Engineer: The target is a universal stress protein, possibly just one domain of it: MYQKIMVALDGSDISKRGLAEAIKIAKATRGRVHAVYVVDKSVVFSYAGHFDPNALLEGFRDDGRKALAEAEQALAAAQVPGDAELFETAGIGEEVAQALERCAKSNGADLVVLGTHGRRGVRRVVLGSVAERFLRASHCPVLLVRGDEAEHQVQV
The starting design is a 75-residue minibinder: MSEAYRRFLEALERLFDANPDAAELILPEYLLPDISPEEERRDLGEVEREEFPAADGRIVRVVRIDREAFRAARQ

The predicted pose of the binder on its target:
Amino acid sequence: MYQKIMVALDGSDISKRGLAEAIKIAKATRGRVHAVYVVDKSVVFSYAGHFDPNALLEGFRDDGRKALAEAEQALAAAQVPGDAELFETAGIGEEVAQALERCAKSNGADLVVLGTHGRRGVRRVVLGSVAERFLRASHCPVLLVRGDEAEHQVQV
Amino acid sequence: MSEAYRRFLEALERLFDANPDAAELILPEYLLPDISPEEERRDLGEVEREEFPAADGRIVRVVRIDREAFRAARQ
């Protein structure tokens, strides 16, 4: 149980904390970690007419490759088996949560780790739309990892 | 206590002990072994249940297990 762990990365410090927690779980269970960064291709439609869509997408892909390279370094340093995958939504109709479900299913994940902006001392963490939508589509358990208030930045 | 439930509790304890930044585990209700309300409160602490409509109209039922409540119950 909890040996095929998938963690969702988005380049934020909260998602990096999720990776660190996934690594700790994999050590405890002698499992593996699959790190995934989802490029949401639907964002180019929000910027249509303001930017070159191909350049915008390649920028997001570059961000993803950087985050995944760091994840691979962390897995190697921790001597935890795993891999990292740049994953893209399948176009107009697929949301990030649905892409995560496809990835979790195809990799046989038995736990998905997601970061959240919930503060310590709040009675219950309100589910973010990605976590809720993922749970609607998947039967895979989700571990929510909090950011600390001291690490809460103005953009989050 | 069934073997499935014992293994679930052991896995959950390892997960939450290894992960001080974890807030909660959310799992489909059918993955929680059948237990009495007394066993649930004794072993898991205060859990929360939620329901969501799935895209196909089915109801998804989940159990939310809070790390701090679980650790307090297990002391």
């Amino acid at each position: 149980m909890y040996q095929k762990i998938m963690v969702a990365l988005d380049g934020s410090d909260i998602s990096k904390r999720g990776l660190a927690e996934a690594i700790k779980i994999a050590k405890a269970t002698r499992g593996r970690v699959h790190a995934v960064y989802v490029v949401d291709k639907s964002v180019v439609f929000s910027y249509a007419g303001h930017f070159d869509p191909n350049a915008l997408l390649e920028g997001f892909r570059d961000d993803g490759r950087k985050a995944l390279a760091e994840a691979e370094q962390a897995l190697a340093a921790a001597q935890v088996p795993g891999d990292a995958e740049l994953f893209e939504t399948a176009g107009i109709g697929e949301e990030v949560a649905q892409a995560l479900e496809r990835c979790a299913k195809s990799n046989g994940a038995d736990l998905v780790v997601l970061g959240t902006h919930g503060r310590r001392g709040v009675r219950r963490v309100v589910l973010g739309s990605v976590a809720e939508r993922f749970l609607r589509a998947s039967h895979c358990p989700v571990l929510l990892v909090r950011g600390d208030e001291a690490e809460h930045q103005v953009q989050v | 206590m069934s073997e499935a439930y014992r293994r679930f509790l052991e896995a959950l304890e390892r997960l939450f002990d290894a992960n001080p930044d974890a807030a909660e585990l959310i799992l489909p209700e059918y993955l929680l072994p059948d237990i009495s309300p007394e066993e649930e409160r004794r072993d898991l602490g205060e859990v929360e249940r939620e329901e969501f409509p799935a895209a196909d109209g089915r109801i998804v039922r989940v159990v939310r297990i809070d790390r701090e409540a679980f650790r307090a119950a297990r002391q």
How does it sit?

Analyst: Its first strand pairs with the target's strand through backbone hydrogen bonds to Val142 and Leu144. Its first helix lies against target Met1, Tyr2, Lys24 and Leu143, while its other strands reach target Arg124, Val125 and Arg136. All structures and effects here are computed predictions of the interface, not measurements.

Engineer: Binder Glu50, in the second strand, only grazes target Leu127. Would Glu50Ala be a predicted gain or loss for binding?

Analyst: A gain, and this variant becomes the reference. Ala50 has no lasting target contact, so contacts don't explain it. Removing a charge beside a hydrophobic leucine may help.

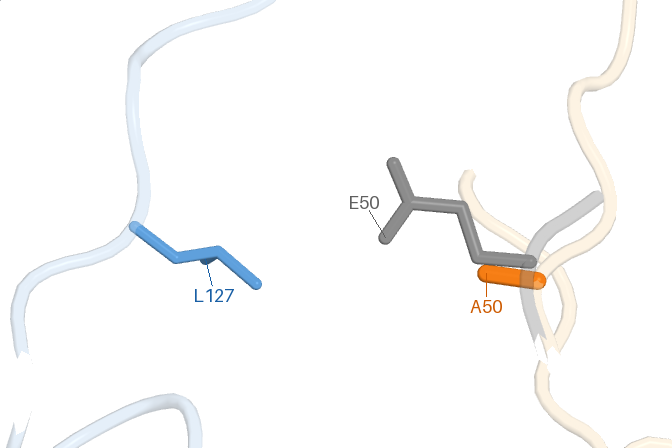
Glu50Ala near target Leu127, with the old side chain gray, the new one orange and target residues blue. Here and below, any dashes link polar atoms that lie close in one sampled model; only those that persist from model to model count as bonds in the text.

Engineer: In the binder's first strand, Ala23 pairs with target Leu144 and touches Arg146, Ile26 pairs with Val142 and touches Leu135 and Leu144, and Leu27 rests on Pro141. How do Ala23Arg, Ile26Leu and Leu27Ala together affect predicted affinity?

Analyst: It falls sharply, and no reliable binding mode emerges. Arginine may clash or be repelled by target Arg146, and alanine offers Pro141 less surface, but the mutations can't be separated.

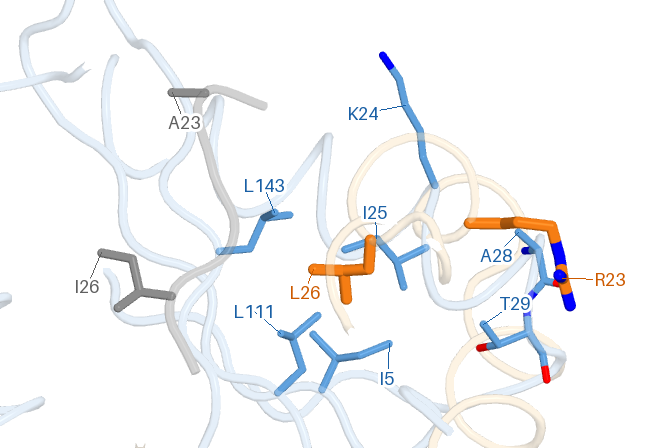
Ile26Leu and Ala23Arg laid onto the earlier pose, with target residues including Ile25, Leu111 and Leu143.

Engineer: Binder Phe8 brushes target Met1 and Tyr2, and Pro20 brushes Glu21, Lys24 and Arg120. Binder Arg64 lies against target Arg124 and hydrogen-bonds to Val125's backbone. Gain, loss or no change from Phe8Val, Pro20Gln and Arg64Leu?

Analyst: A large predicted loss, with no dependable pose. Leucine cannot make arginine's side-chain hydrogen bond, though the other mutations could also unsettle the binder's fold.

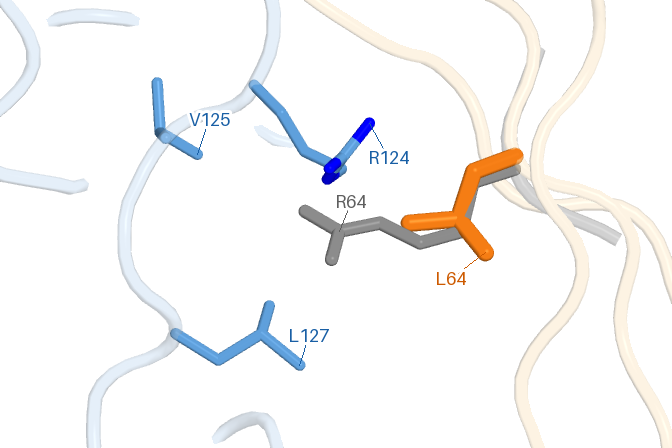
Arg64Leu laid onto the earlier pose, near target Arg124, Val125 and Leu127.

Engineer: Binder Asp21, in a loop, forms salt bridges with target Arg17 and Arg120 and a backbone bond with Arg146, but lies against the like-charged Glu21. Binder Tyr30 touches and hydrogen-bonds to target His139. Which way does predicted binding move with Asp21Asn and Tyr30Arg?

Analyst: Upward, giving a new reference. Asn21 keeps the backbone bond and hydrogen-bonds to target Glu21, as binder Asn19 now does too. Arg30 bonds to the backbone of target His139. Replacing repulsion with a hydrogen bond plausibly outweighs the lost salt bridges, but either mutation could be responsible.

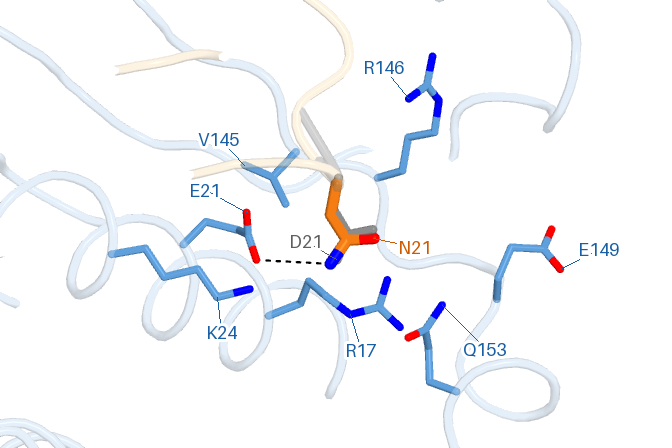
Asp21Asn among target Arg17, Glu21, Lys24 and Arg146.

Engineer: Binder Leu15, in the first helix, nestles against target Tyr2 and Leu143. Binder Leu31 touches target Pro141, and Asp66 grazes Arg123. With Leu15Gly, Leu31Ile and Asp66Val, is the binder predicted to be less sticky?

Analyst: Yes, much less, and its placement becomes uncertain. Glycine removes a hydrophobic side chain and tends to weaken helices, making it a suspect, though it isn't isolated here.

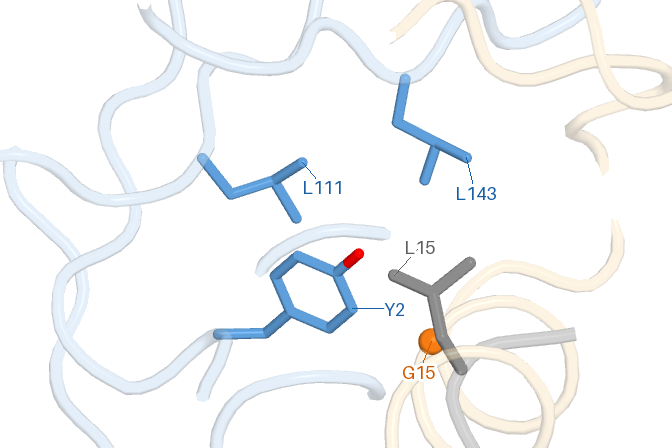
Leu15Gly laid onto the earlier pose, near target Tyr2, Leu111 and Leu143.

Engineer: Binder Asn21 hydrogen-bonds to target Glu21, Ile26 sits on Leu135 and Leu144, and Phe52 covers Leu127, Glu132, Leu135 and Arg136. Do Asn21Asp, Ile26Val and Phe52Tyr improve predicted binding?

Analyst: No, they make it far worse. Asp21 faces the like charges of target Glu21 and Glu151. Val26 keeps the same partners, but Tyr52 retains only target Arg136. Renewed repulsion and lost packing may both contribute.

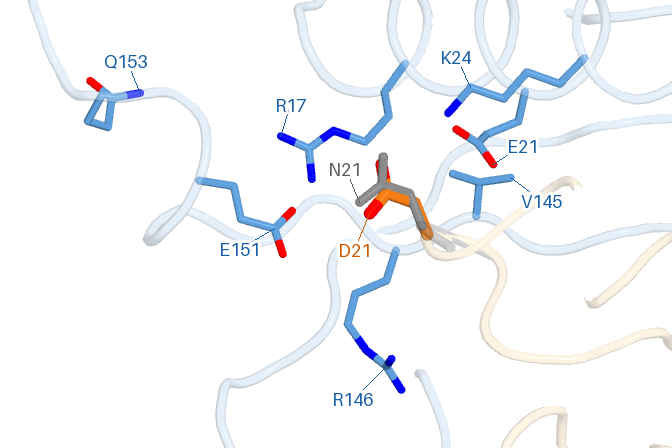
Asn21Asp among target Arg17, Glu21, Arg146 and Glu151.

Engineer: Binder Ala54 just reaches target Arg136, while Arg64 bonds to Val125's backbone and leans on Leu127. Would Ala54Leu with Arg64Glu be a gain or a loss?

Analyst: A heavy predicted loss, without a trustworthy pose. Glutamate cannot donate a hydrogen bond to a backbone carbonyl, which may matter, although the bulkier Leu54 could share the blame.

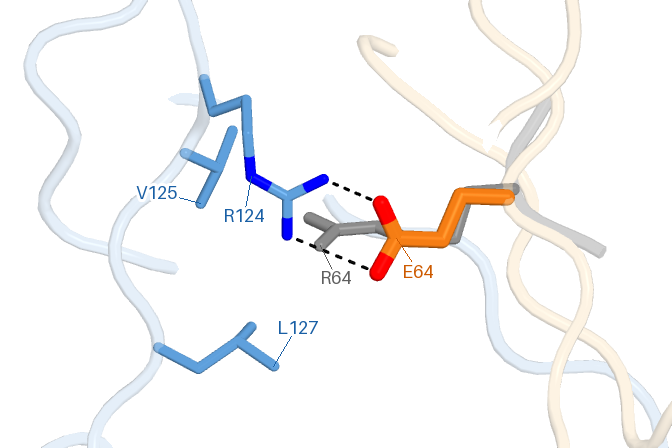
Arg64Glu near target Arg124, Val125 and Leu127.

Engineer: Binder Val62, in the third strand, has no persistent target contact. What does Val62Ile do to predicted affinity?

Analyst: Nothing discernible, so the reference stays. Ile62 just skims target Leu135, probably burying too little surface to matter.

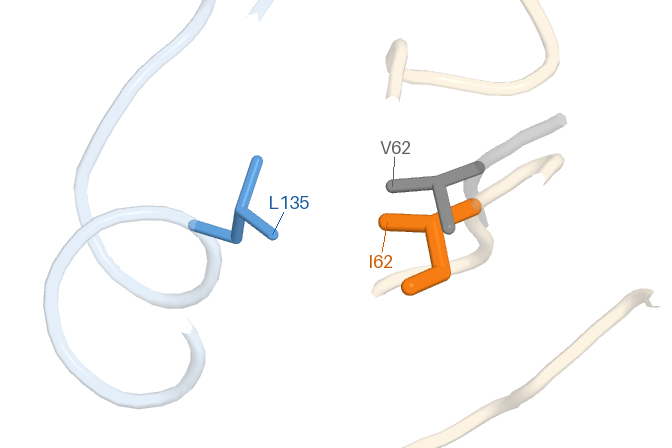
Val62Ile beside target Leu135.

Engineer: Binder Ala23 pairs with target Leu144 and touches Arg146. Gain, loss or no change from Ala23Val alone?

Analyst: No predicted change, and it isn't kept. Val23 makes the same contacts, while binder Asn21 slips off target Arg17. Valine suits strands, and the backbone bond apparently tolerates either side chain.

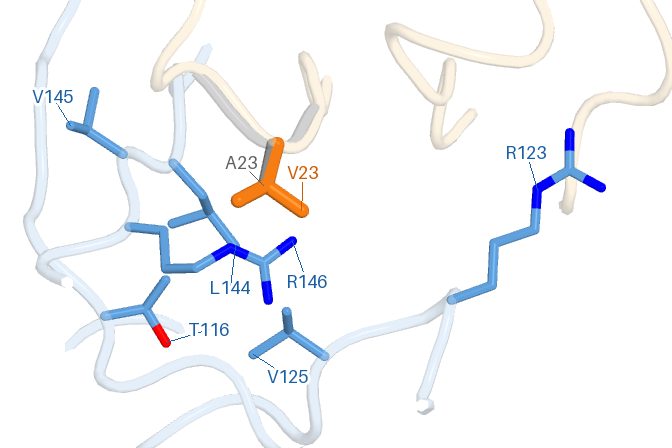
Ala23Val among target Val125, Leu144 and Arg146.

Engineer: Binder Ala22 sits on target Leu143, Phe8 brushes Tyr2, and Ala69 brushes Arg123. In which direction do Phe8Val, Ala22Gly and Ala69Phe take predicted binding?

Analyst: Steeply downward. Gly22 leaves target Leu143 and only grazes Arg146, Val8 and Phe69 make no stable contact, and binder Asn19 loses its bonds to target Glu21. Glycine may loosen the loop leading into the paired strand, but its share is unknown.

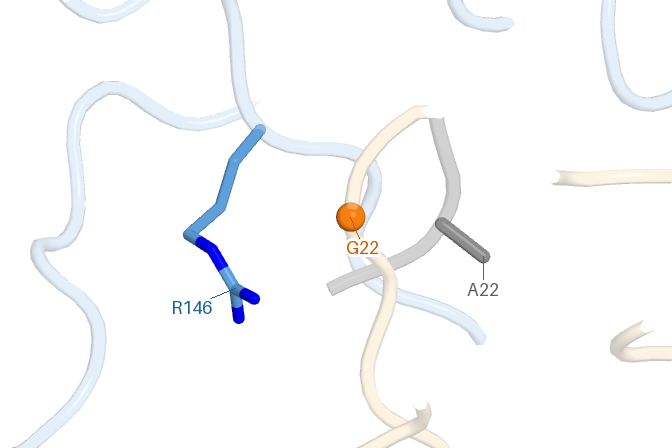
Ala22Gly near target Arg146, with the old binder laid onto the new pose.

Engineer: Binder Leu15 rests on target Tyr2 and Leu143, and Glu46 lightly touches Arg123. Do Leu15Glu and Glu46Asp make the binder less sticky in the prediction?

Analyst: Yes, far less, and it finds no convincing pose. Putting a charge on a hydrophobic patch seems the likelier cause, though Asp46 isn't tested separately.

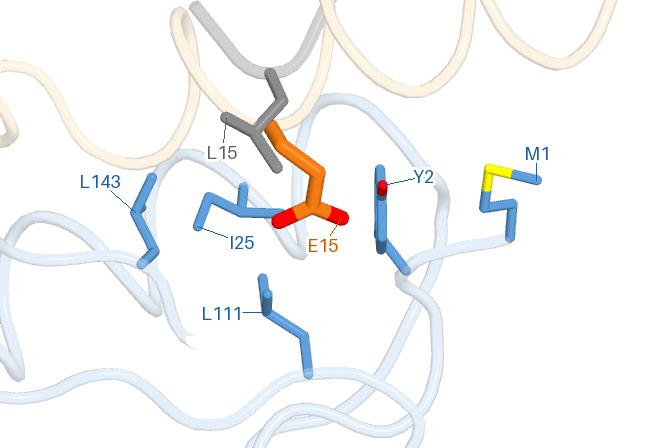
Leu15Glu laid onto the earlier pose, near target Tyr2, Ile25 and Leu143.

Engineer: Binder Arg14 makes no regular target contact, Ala23 meets target Leu144 and Arg146, and Phe52 covers Leu127, Glu132, Leu135 and Arg136. Do Arg14Ala, Ala23Val and Phe52Leu improve predicted binding?

Analyst: Yes, and all three enter the reference. Ala14 stays clear of the target, Val23 adds packing against target Val125 and Leu144, Leu52 keeps Leu135 and Arg136, and binder Pro53 reaches Arg136. Since Ala23Val alone is neutral, the gain probably needs at least one of the others.

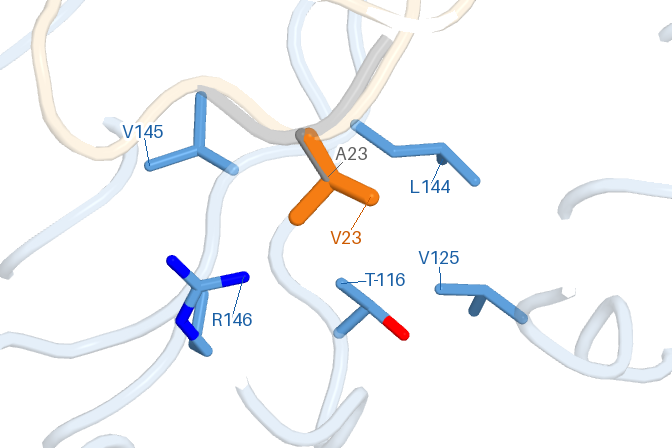
Ala23Val among target Thr116, Val125, Leu144 and Arg146.

Engineer: Binder Arg64 still bonds to the backbone of target Val125 and touches Leu127. Would Arg64Tyr be a gain or a loss?

Analyst: A predicted loss. Tyr64 gives up both contacts and merely brushes target Arg124, and binder Leu52 leaves Leu135. Together with the leucine and glutamate variants, this suggests the site suits a long, flexible hydrogen-bond donor.

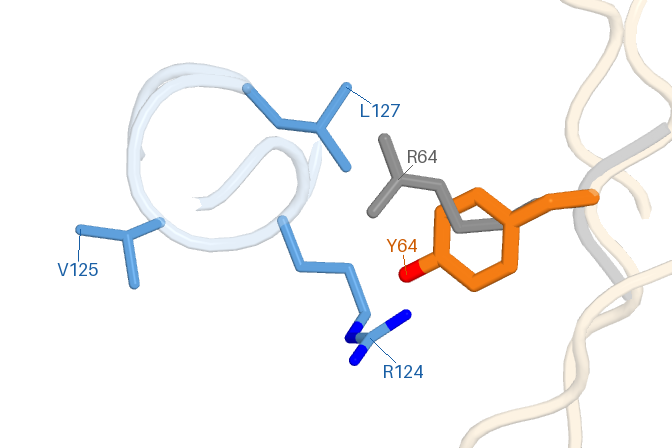
Arg64Tyr near target Arg124, Val125 and Leu127.

Engineer: Binder Ala18, at the end of the first helix, lightly touches target Glu21, Lys24 and Ala28. How does Ala18Trp affect predicted affinity?

Analyst: It drops greatly. Trp18 does pack against target Ala28, so the contacts alone don't explain it. The large ring may keep the binder's helix from seating closely.

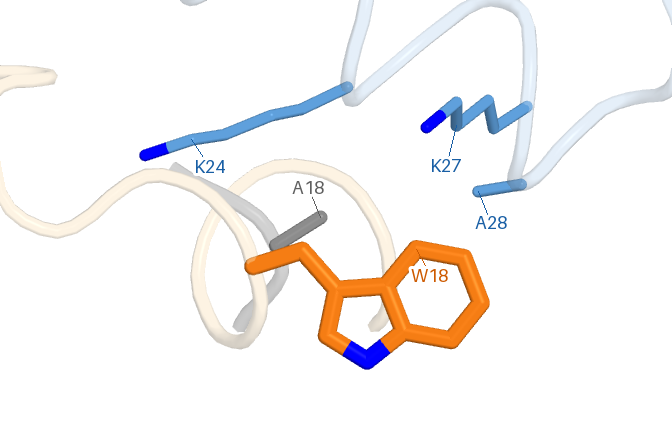
Ala18Trp beside target Lys24, Lys27 and Ala28.

Engineer: Binder Asn19, in the following loop, lies against target Glu21 and Ile25. Gain, loss or no change from Asn19Tyr?

Analyst: A large predicted loss. Tyr19 keeps target Ile25 and trades Glu21 for Lys24, even bonding to its backbone. The ring may be too bulky for this spot despite the new bond.

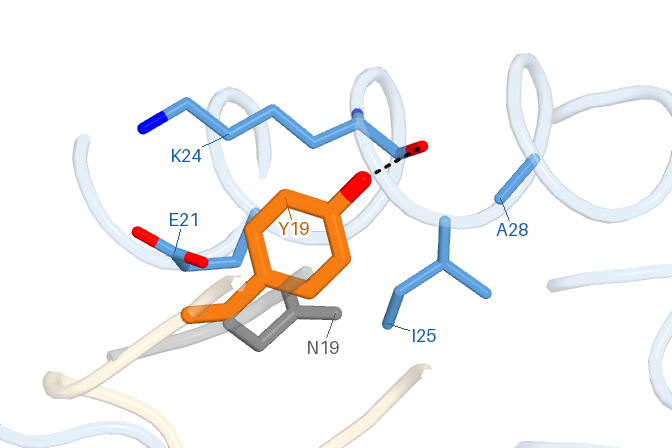
Asn19Tyr among target Glu21, Lys24, Ile25 and Ala28.

Engineer: Starting again from binder Asn19 against target Glu21 and Ile25, which way does predicted binding go with Asn19Ser?

Analyst: Upward, and this becomes the reference. Ser19 touches only target Ile25, but binder Ala18 now packs there too, and binder Asn21 adds a backbone hydrogen bond to target Glu21. A smaller side chain seems to let its neighbours settle closer, which fits the tyrosine result.

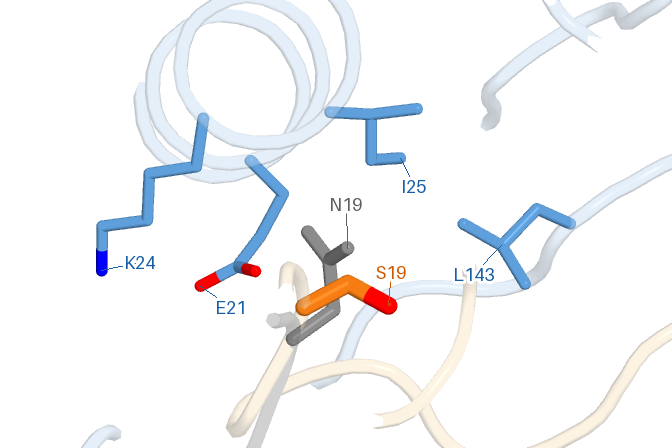
Asn19Ser among target Glu21, Lys24, Ile25 and Leu143.

Engineer: Binder Ala54, in the second strand, grazes target Arg136. Is the binder predicted to be less sticky with Ala54Ser?

Analyst: No, about equally sticky, so the reference stands. Ser54 makes no consistent contact, and binder Glu46 loses a backbone bond to target Arg124. This peripheral position seems to accept either small residue.

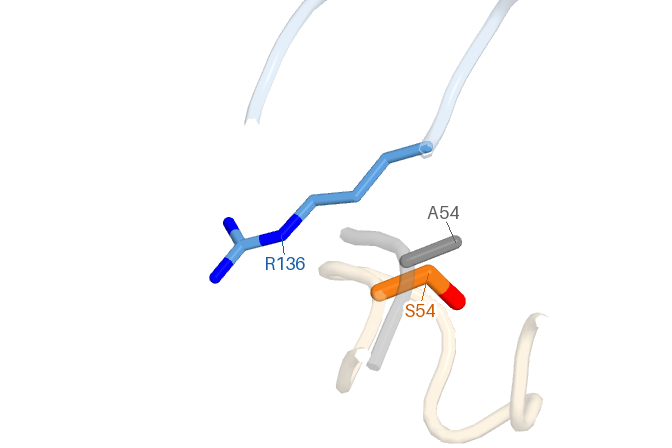
Ala54Ser beside target Arg136.

Engineer: Binder Leu15 now fits against target Tyr2, Ile25 and Leu143. Does Leu15Phe improve predicted binding?

Analyst: No, it is much worse. Phe15 keeps target Tyr2 and Ile25 but swaps Leu143 for Leu111, while binder Ala11 loses target Met1 and Ala18 loses Ile25. The rigid ring probably displaces the helix. With the glycine and glutamate variants, this suggests shape matters as well as hydrophobicity.

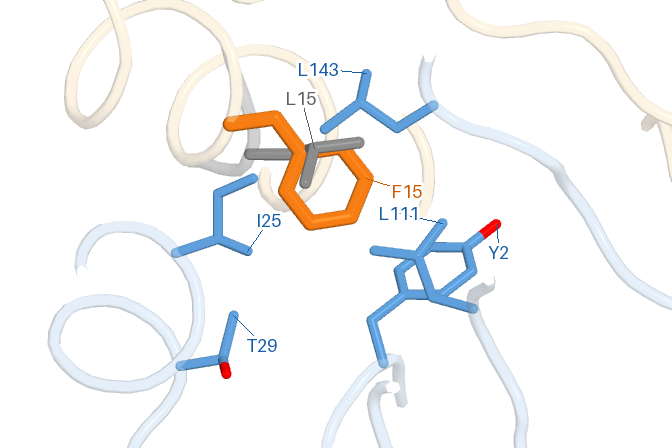
Leu15Phe among target Tyr2, Ile25, Leu111 and Leu143.

Engineer: Which design comes out best overall?

Analyst: The one carrying Arg14Ala, Asn19Ser, Asp21Asn, Ala23Val, Tyr30Arg, Glu50Ala and Phe52Leu. It is predicted to bind far better than the start, with a confidently modelled interface: MSEAYRRFLEALEALFDASPNAVELILPERLLPDISPEEERRDLGEVERAELPAADGRIVRVVRIDREAFRAARQ

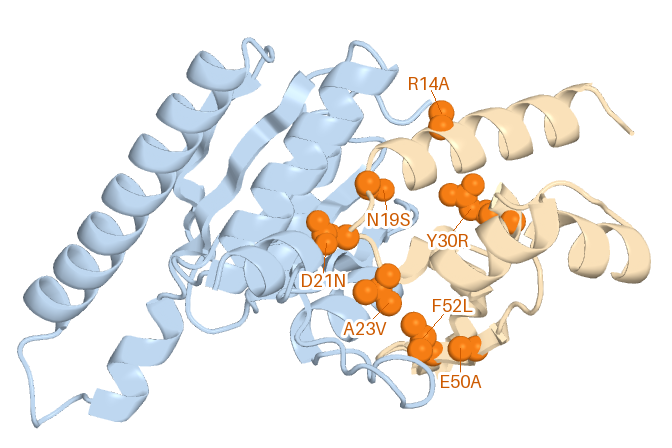
The final complex, with the target pale blue, the binder pale orange and side chains that differ from the start as orange spheres.

Engineer: So what does this target want from a binder?

Analyst: The predictions favor a paired strand flanked by close-fitting hydrophobic side chains. Binder Val23, Glu24 and Ile26 make the backbone bonds to target Leu144 and Val142. Binder Ala22 and Leu25 cover target Leu143, and Leu27 and Leu31 cover Pro141.

On one side, they favor leucine at binder position 15, against target Tyr2, Ile25 and Leu143, and small residues at 18 and 19. On the other, they favor Arg64 reaching the backbone of target Val125, and an uncharged Ala50. Neutral Asn21 beside target Glu21, Arg30 at His139 and Leu52 on Leu135 and Arg136 also belong to the best design, though their individual benefits are unresolved. Binder Glu48 and Asp66 form salt bridges with target Arg124.

The predictions argue against aromatic rings at binder positions 15, 18, 19 and 64. Less certainly, because these come with other mutations, they disfavor glycine at 15 or 22 and negative charge at 15, 21 or 64.